Client: What is the target, and where does the binder sit?

Consultant: It is a peptidase M15A C-terminal domain-containing protein from an unclassified Caudoviricetes phage, possibly just one domain of it. The binder, a nanobody, is modelled against two helices and neighbouring loops, a surface mixing charged side chains with nonpolar patches. All structures and outcomes here come from prediction, not from laboratory measurement.

Client: These are the sequences, numbered straight along each chain without an antibody scheme.

Target: MRNFTIQELTASTTTAAKKINNDPTPEAAENLKQLVDNVLDPLRDAYGKPIRVNSGYRSPALNAAVKGSKTSQHVKGQAADITGGSKQENKKLFEMAQELNLPFCQLIDEKNFSWVHISYDKNNVKRQILHL

Starting nanobody: QVQLQESGGGLVQAGGSLRLSCAASGTTSSIIYMGWYRQAPGKERELVAGITSRGGTRYADSVKSRFTISRDNAKNTVYLQMNSLKPEDTAVYYCAAISSVNIANPYWGQGTQVTVSS

What does I103T+A104G do in CDR3?

Consultant: Predicted affinity is much lower. The binder's I103 originally rests against target N38, P42 and P103, and its A104 against target D37. The variant has no reliable docked pose. Less nonpolar surface and a looser backbone could both contribute.

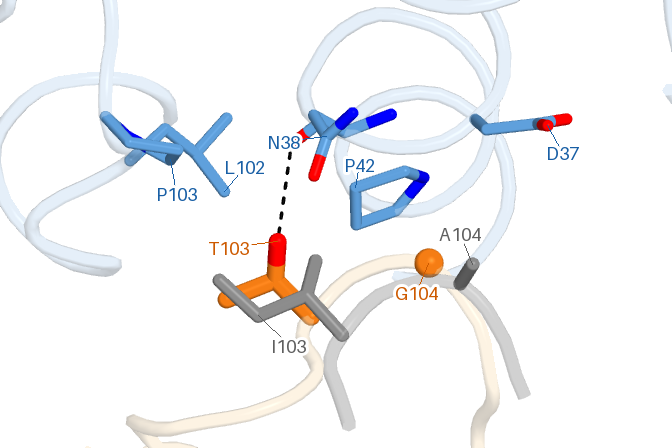
I103T+A104G near target D37, N38 and P42, with old side chains gray, new ones orange and target residues blue. Each close-up shows one of several predicted models, with close polar atoms joined by dashes; the description keeps to bonds found in a majority of the models.

Client: And I103V+P106V, in the same loop?

Consultant: It ranks far worse than the start, and its placement is uncertain. Valine shortens the side chain that reaches target P42, while replacing the proline beside target R2 frees the backbone. Either might unsettle the loop.

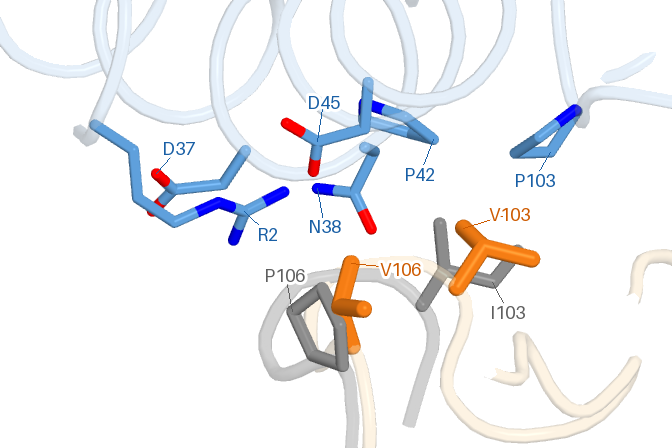
I103V+P106V near target R2, N38 and P42.

Client: What about R58F in CDR2?

Consultant: Computed binding goes down sharply. The binder's R58 hydrogen-bonds to the backbone of target Y47, lies against Y47 and M96, and forms a salt bridge with E89, despite the positive K49 and K92 nearby. Phenylalanine can make neither polar link, which may be why no dependable pose emerges.

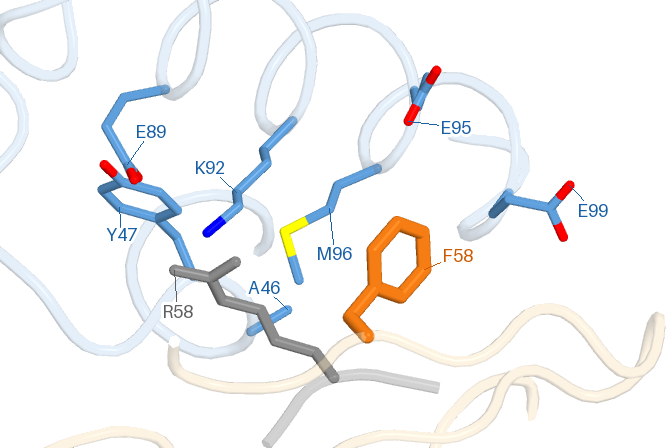
R58F near target Y47, E89 and M96.

Client: Suppose we combine Y33W in CDR1 with R58L?

Consultant: The pair is predicted to impair binding and leaves the docking unresolved. Tryptophan may crowd target A46 and L100, where the binder's Y33 sits, and leucine lacks arginine's hydrogen-bonding tip. Their effects cannot be separated.

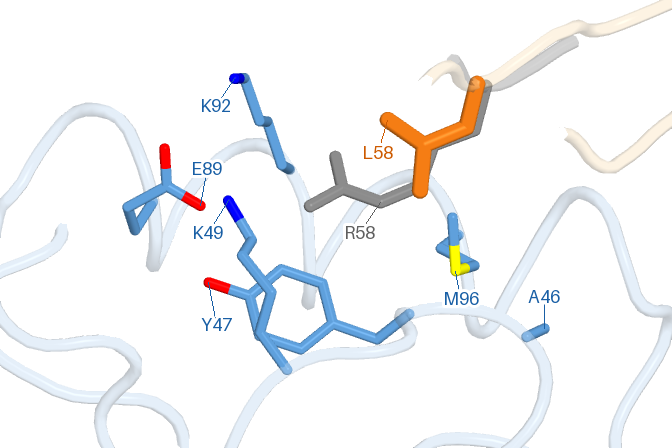
R58L near target Y47, E89 and M96.

Client: How does I103P+P106L fare?

Consultant: It ranks better and becomes the running best. The binder's new P103 keeps only the contact with target P42, and L106 leans on target D45 where proline met R2. The binder's A104 also gains a backbone-to-backbone hydrogen bond with target D37. Moving the proline may shape the loop to suit this helix, though neither mutation earns the credit alone.

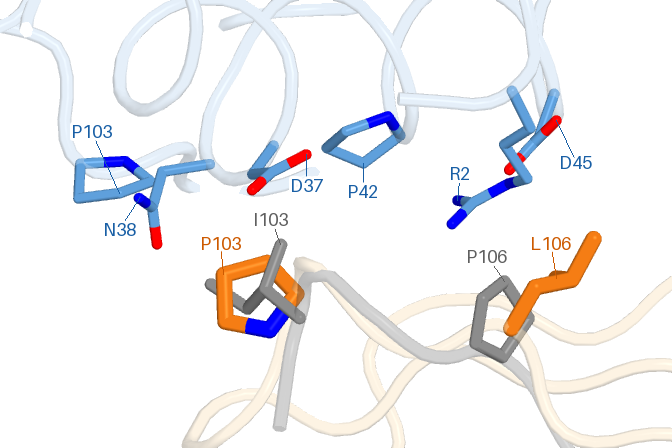
I103P+P106L near target R2, D37, P42 and D45.

Client: On that design, what does G56S do in CDR2?

Consultant: Predicted affinity is lower. Both residues only graze target E99. Elsewhere, the binder's R54 loses its hydrogen bond to target Q98, and its I98 and P103 leave target P42, although new contacts form with target D45 and N38. Glycine may permit a turn that serine distorts.

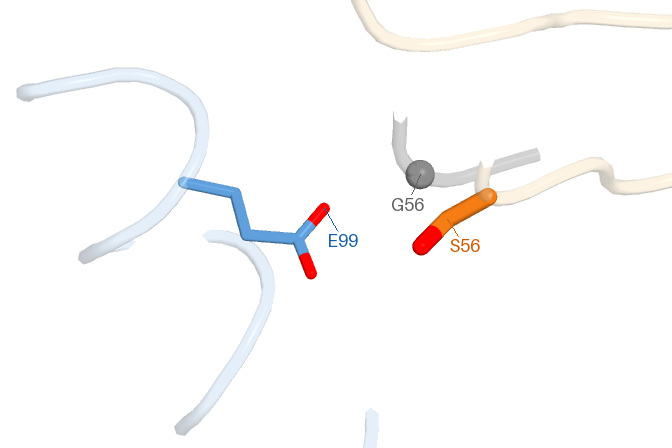
G56S near target E99.

Client: And R58H+S100Y?

Consultant: This is computed to be strongly unfavorable. The binder's H58 still touches target M96, but hydrogen-bonds to the backbone of A46 instead of Y47 and loses the E89 salt bridge. Binder position 100, in CDR3, has no stable contact before or after, and the binder's P103 leaves target P42. The shorter histidine is the likelier cause.

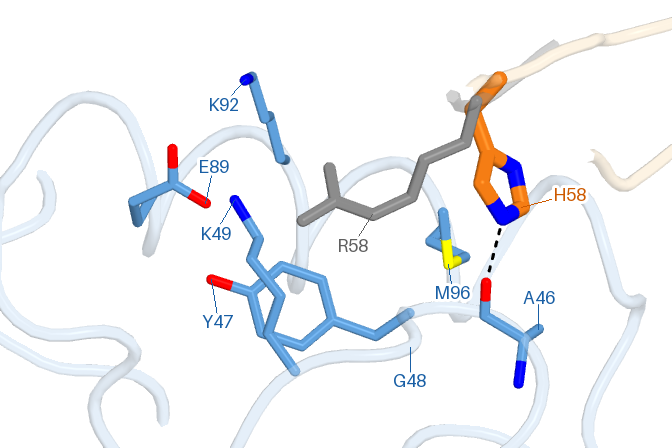
R58H near target A46, Y47, E89 and M96.

Client: What happens with A104E?

Consultant: Computed binding goes down a long way. The residue keeps its backbone hydrogen bonds to target R2 and D37 and still lies against D37, while the binder's P103 loses target P42. Placing one carboxylate beside another probably costs more than those preserved bonds suggest.

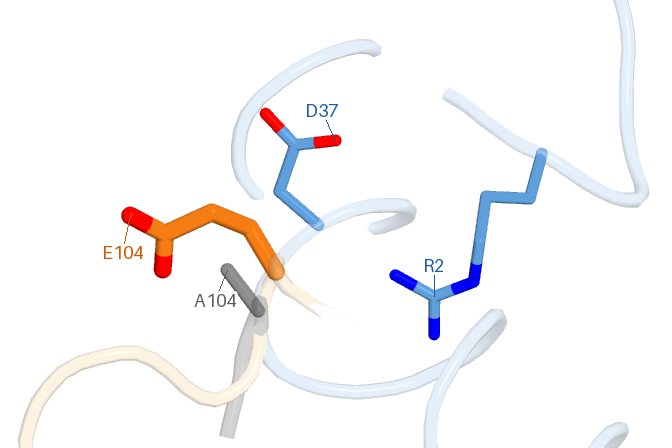
A104E near target R2 and D37.

Client: What about Y33F+N102G?

Consultant: The variant is predicted to improve binding and is carried forward. The binder's F33 meets target A46 and L100 just as tyrosine does, and these nonpolar partners have little use for a hydroxyl. Binder position 102 makes no lasting contact either way, but glycine may let CDR3 resettle.

The binder's I98 adds contacts with target D45 and A46, and its N105 hydrogen-bonds to target R2. The R58 salt bridge goes, as do the links from binder P103 to target P42 and binder A104 to target R2. Which mutation drives the gain is unclear.

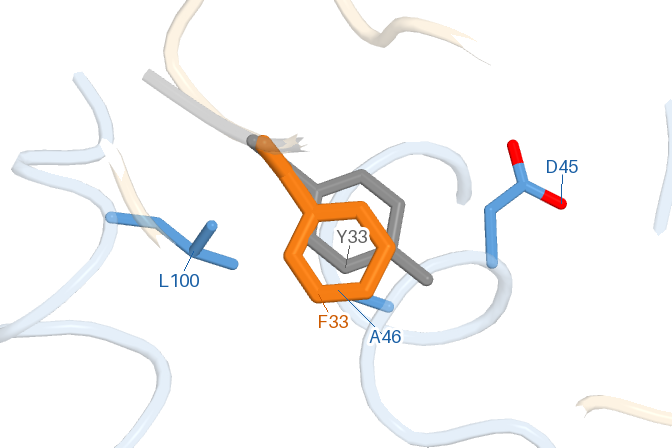
Y33F near target D45, A46 and L100.

Client: From there, how does R58H+I98F do?

Consultant: It ranks far worse, with no trustworthy pose. Histidine again replaces the arginine that reaches the backbone of target Y47. In CDR3, a rigid ring replaces the isoleucine nestled against target P42, D45 and A46. Both are plausible causes.

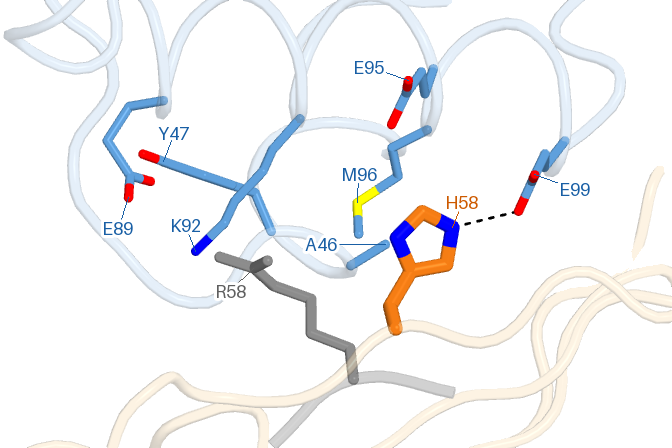
R58H near target A46, Y47 and M96.

Client: And R54G+N105R?

Consultant: Predicted affinity is lower. In CDR2, R54 hydrogen-bonds to the backbone of target Q98 and lies along E99 and N101, whereas glycine only skims E99. The binder's R105 keeps asparagine's bond to the backbone of target D37 and trades target R2 for N38. That exchange may not repay the lost CDR2 contacts.

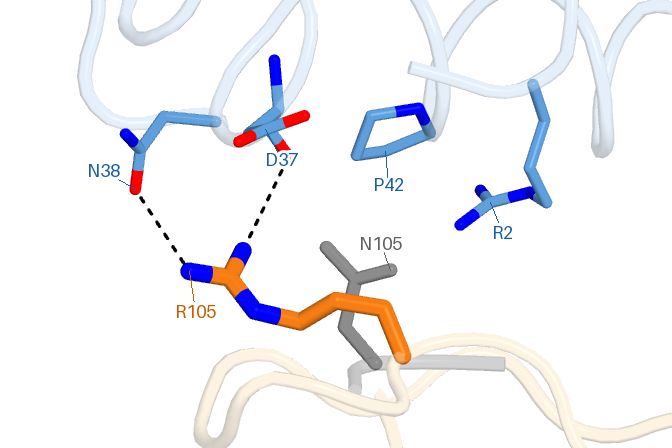
N105R near target R2, D37 and N38.

Client: What does I98Y do alone?

Consultant: It is predicted to impair binding severely, and the nanobody no longer docks convincingly. The space against target P42, D45 and A46 seems to suit a compact aliphatic side chain, with too little room for tyrosine.

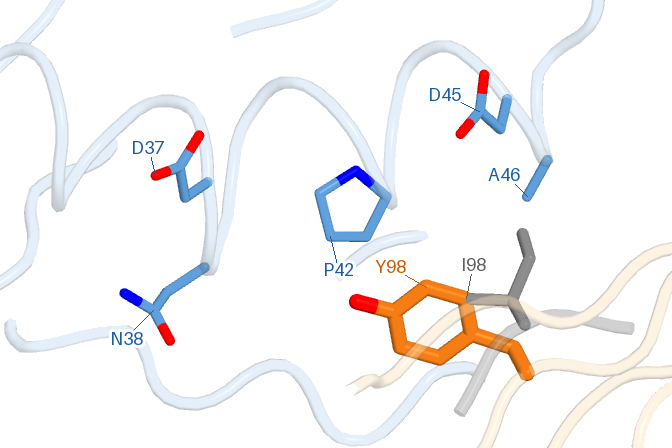
I98Y near target P42, D45 and A46.

Client: And S100Y alone?

Consultant: Computed binding goes up, giving a new running best. Serine has no persistent contact, but the binder's Y100 hydrogen-bonds to target N38 and rests against N38 and P103, so its length and ring appear useful.

The binder's P103 now meets target D37, and its A104 gains a backbone bond to D37 and a contact with P42, while its N105 loses both hydrogen bonds. The earlier variant containing this tyrosine also has H58 and a different background, either of which could mask the benefit.

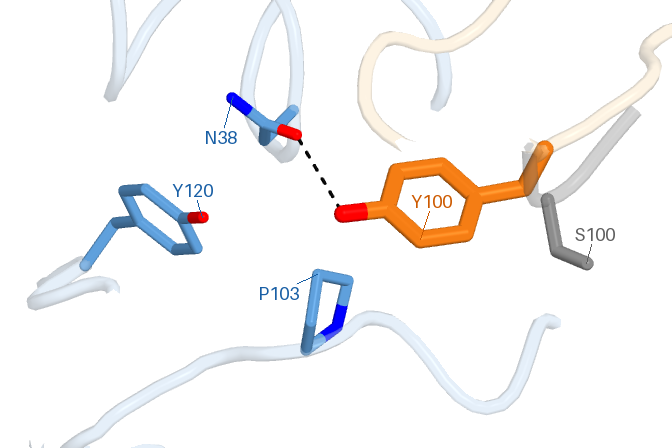
S100Y near target N38, P103 and Y120.

Client: What comes of F33Y+T52K?

Consultant: The combination is computed to be very unfavorable, and no clear pose remains. In CDR2, T52 touches and hydrogen-bonds to target E99. Lysine offers a complementary charge but may be too long there. Earlier designs dock with Y33 against target A46 and L100, so lysine is the stronger suspect, though unproven.

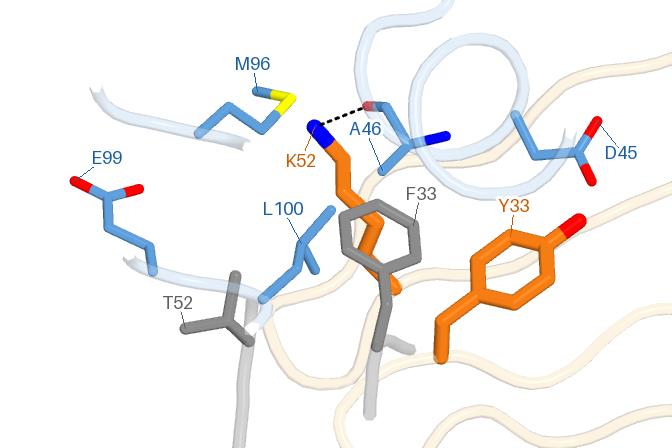
F33Y+T52K near target A46, E99 and L100.

Client: How about R54Y+Y100N?

Consultant: Predicted affinity is far lower. The binder's Y54 touches target E99 but lacks arginine's hydrogen bonds to Q98 and N101, and its N100 gives up target N38 and P103. The binder's N105 regains its bonds, while its P103 and A104 lose their recent gains. Both ends of the interface seem to suffer.

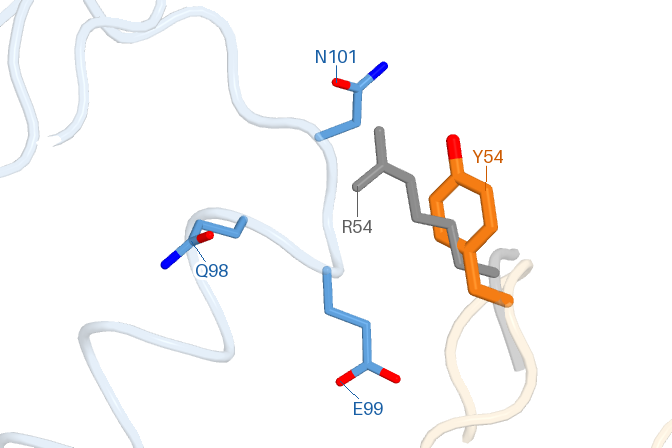
R54Y near target Q98, E99 and N101.

Client: And R54I+I98L?

Consultant: This one ranks worse. The binder's I54 retains contact with target E99, but its side chain cannot hydrogen-bond to Q98 or N101. The binder's L98 keeps target P42 and D45 and misses A46, suggesting that the position of the branch matters. Either loss could explain the result.

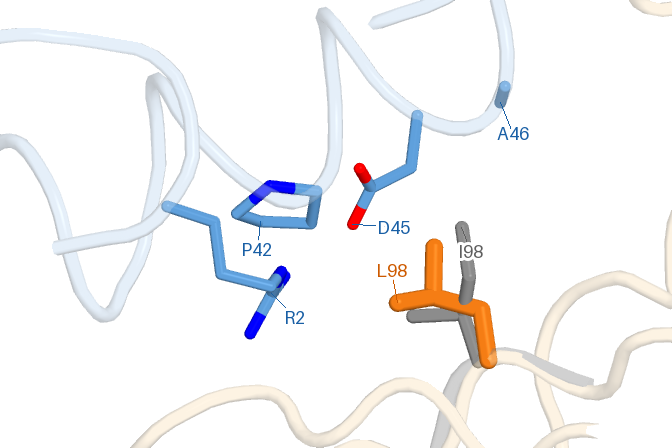
I98L near target P42, D45 and A46.

Client: What does Y100T do?

Consultant: Computed binding goes down steeply. Threonine has a hydroxyl but holds neither target N38 nor P103, presumably because it is too short. The binder's P103 also loses its contact with target D37, and its A104 the backbone bond there, so tyrosine may brace the whole loop.

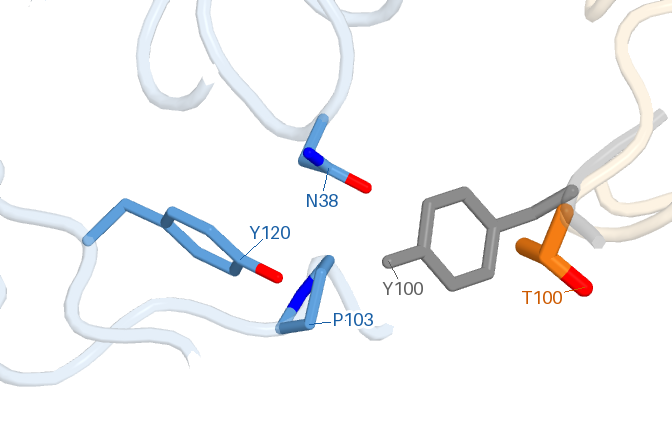
Y100T near target N38, P103 and Y120.

Client: Which design is best overall?

Consultant: The one carrying Y33F+S100Y+N102G+I103P+P106L. It ranks far better than the start and has a confidently predicted interface.

Final nanobody: QVQLQESGGGLVQAGGSLRLSCAASGTTSSIIFMGWYRQAPGKERELVAGITSRGGTRYADSVKSRFTISRDNAKNTVYLQMNSLKPEDTAVYYCAAISYVGPANLYWGQGTQVTVSS

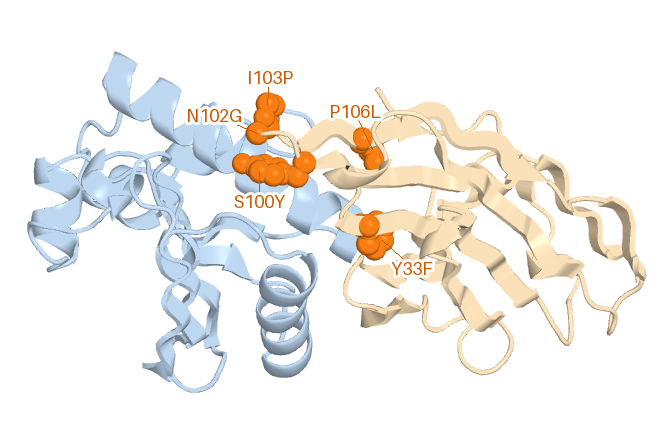
The final complex, with the target pale blue, the binder pale orange and side chains that differ from the start as orange spheres.

Client: So what does this target want from a binder?

Consultant: The predictions favor a nonpolar centre flanked by hydrogen bonds. Binder F33 covers target A46 and L100, and a compact I98 fits against target P42, D45 and A46. On one side, a long, hydroxyl-bearing ring at binder position 100 reaches target N38 and P103, while a small A104 sits by target D37. Binder G102, P103 and L106 accompany gains, though only in paired mutations.

On the other side, the predictions favor binder T52 and G56 beside target E99, R54 reaching target Q98 and N101, and R58 reaching the backbone of target Y47. Framework Y37 and L47 add contacts with target D45 and G48.

They disfavor an acid at binder position 104, an aromatic ring at 98, a short side chain at 100 and serine at 56. Every variant replacing R54 or R58 also ranks worse, although only R58F isolates such a change.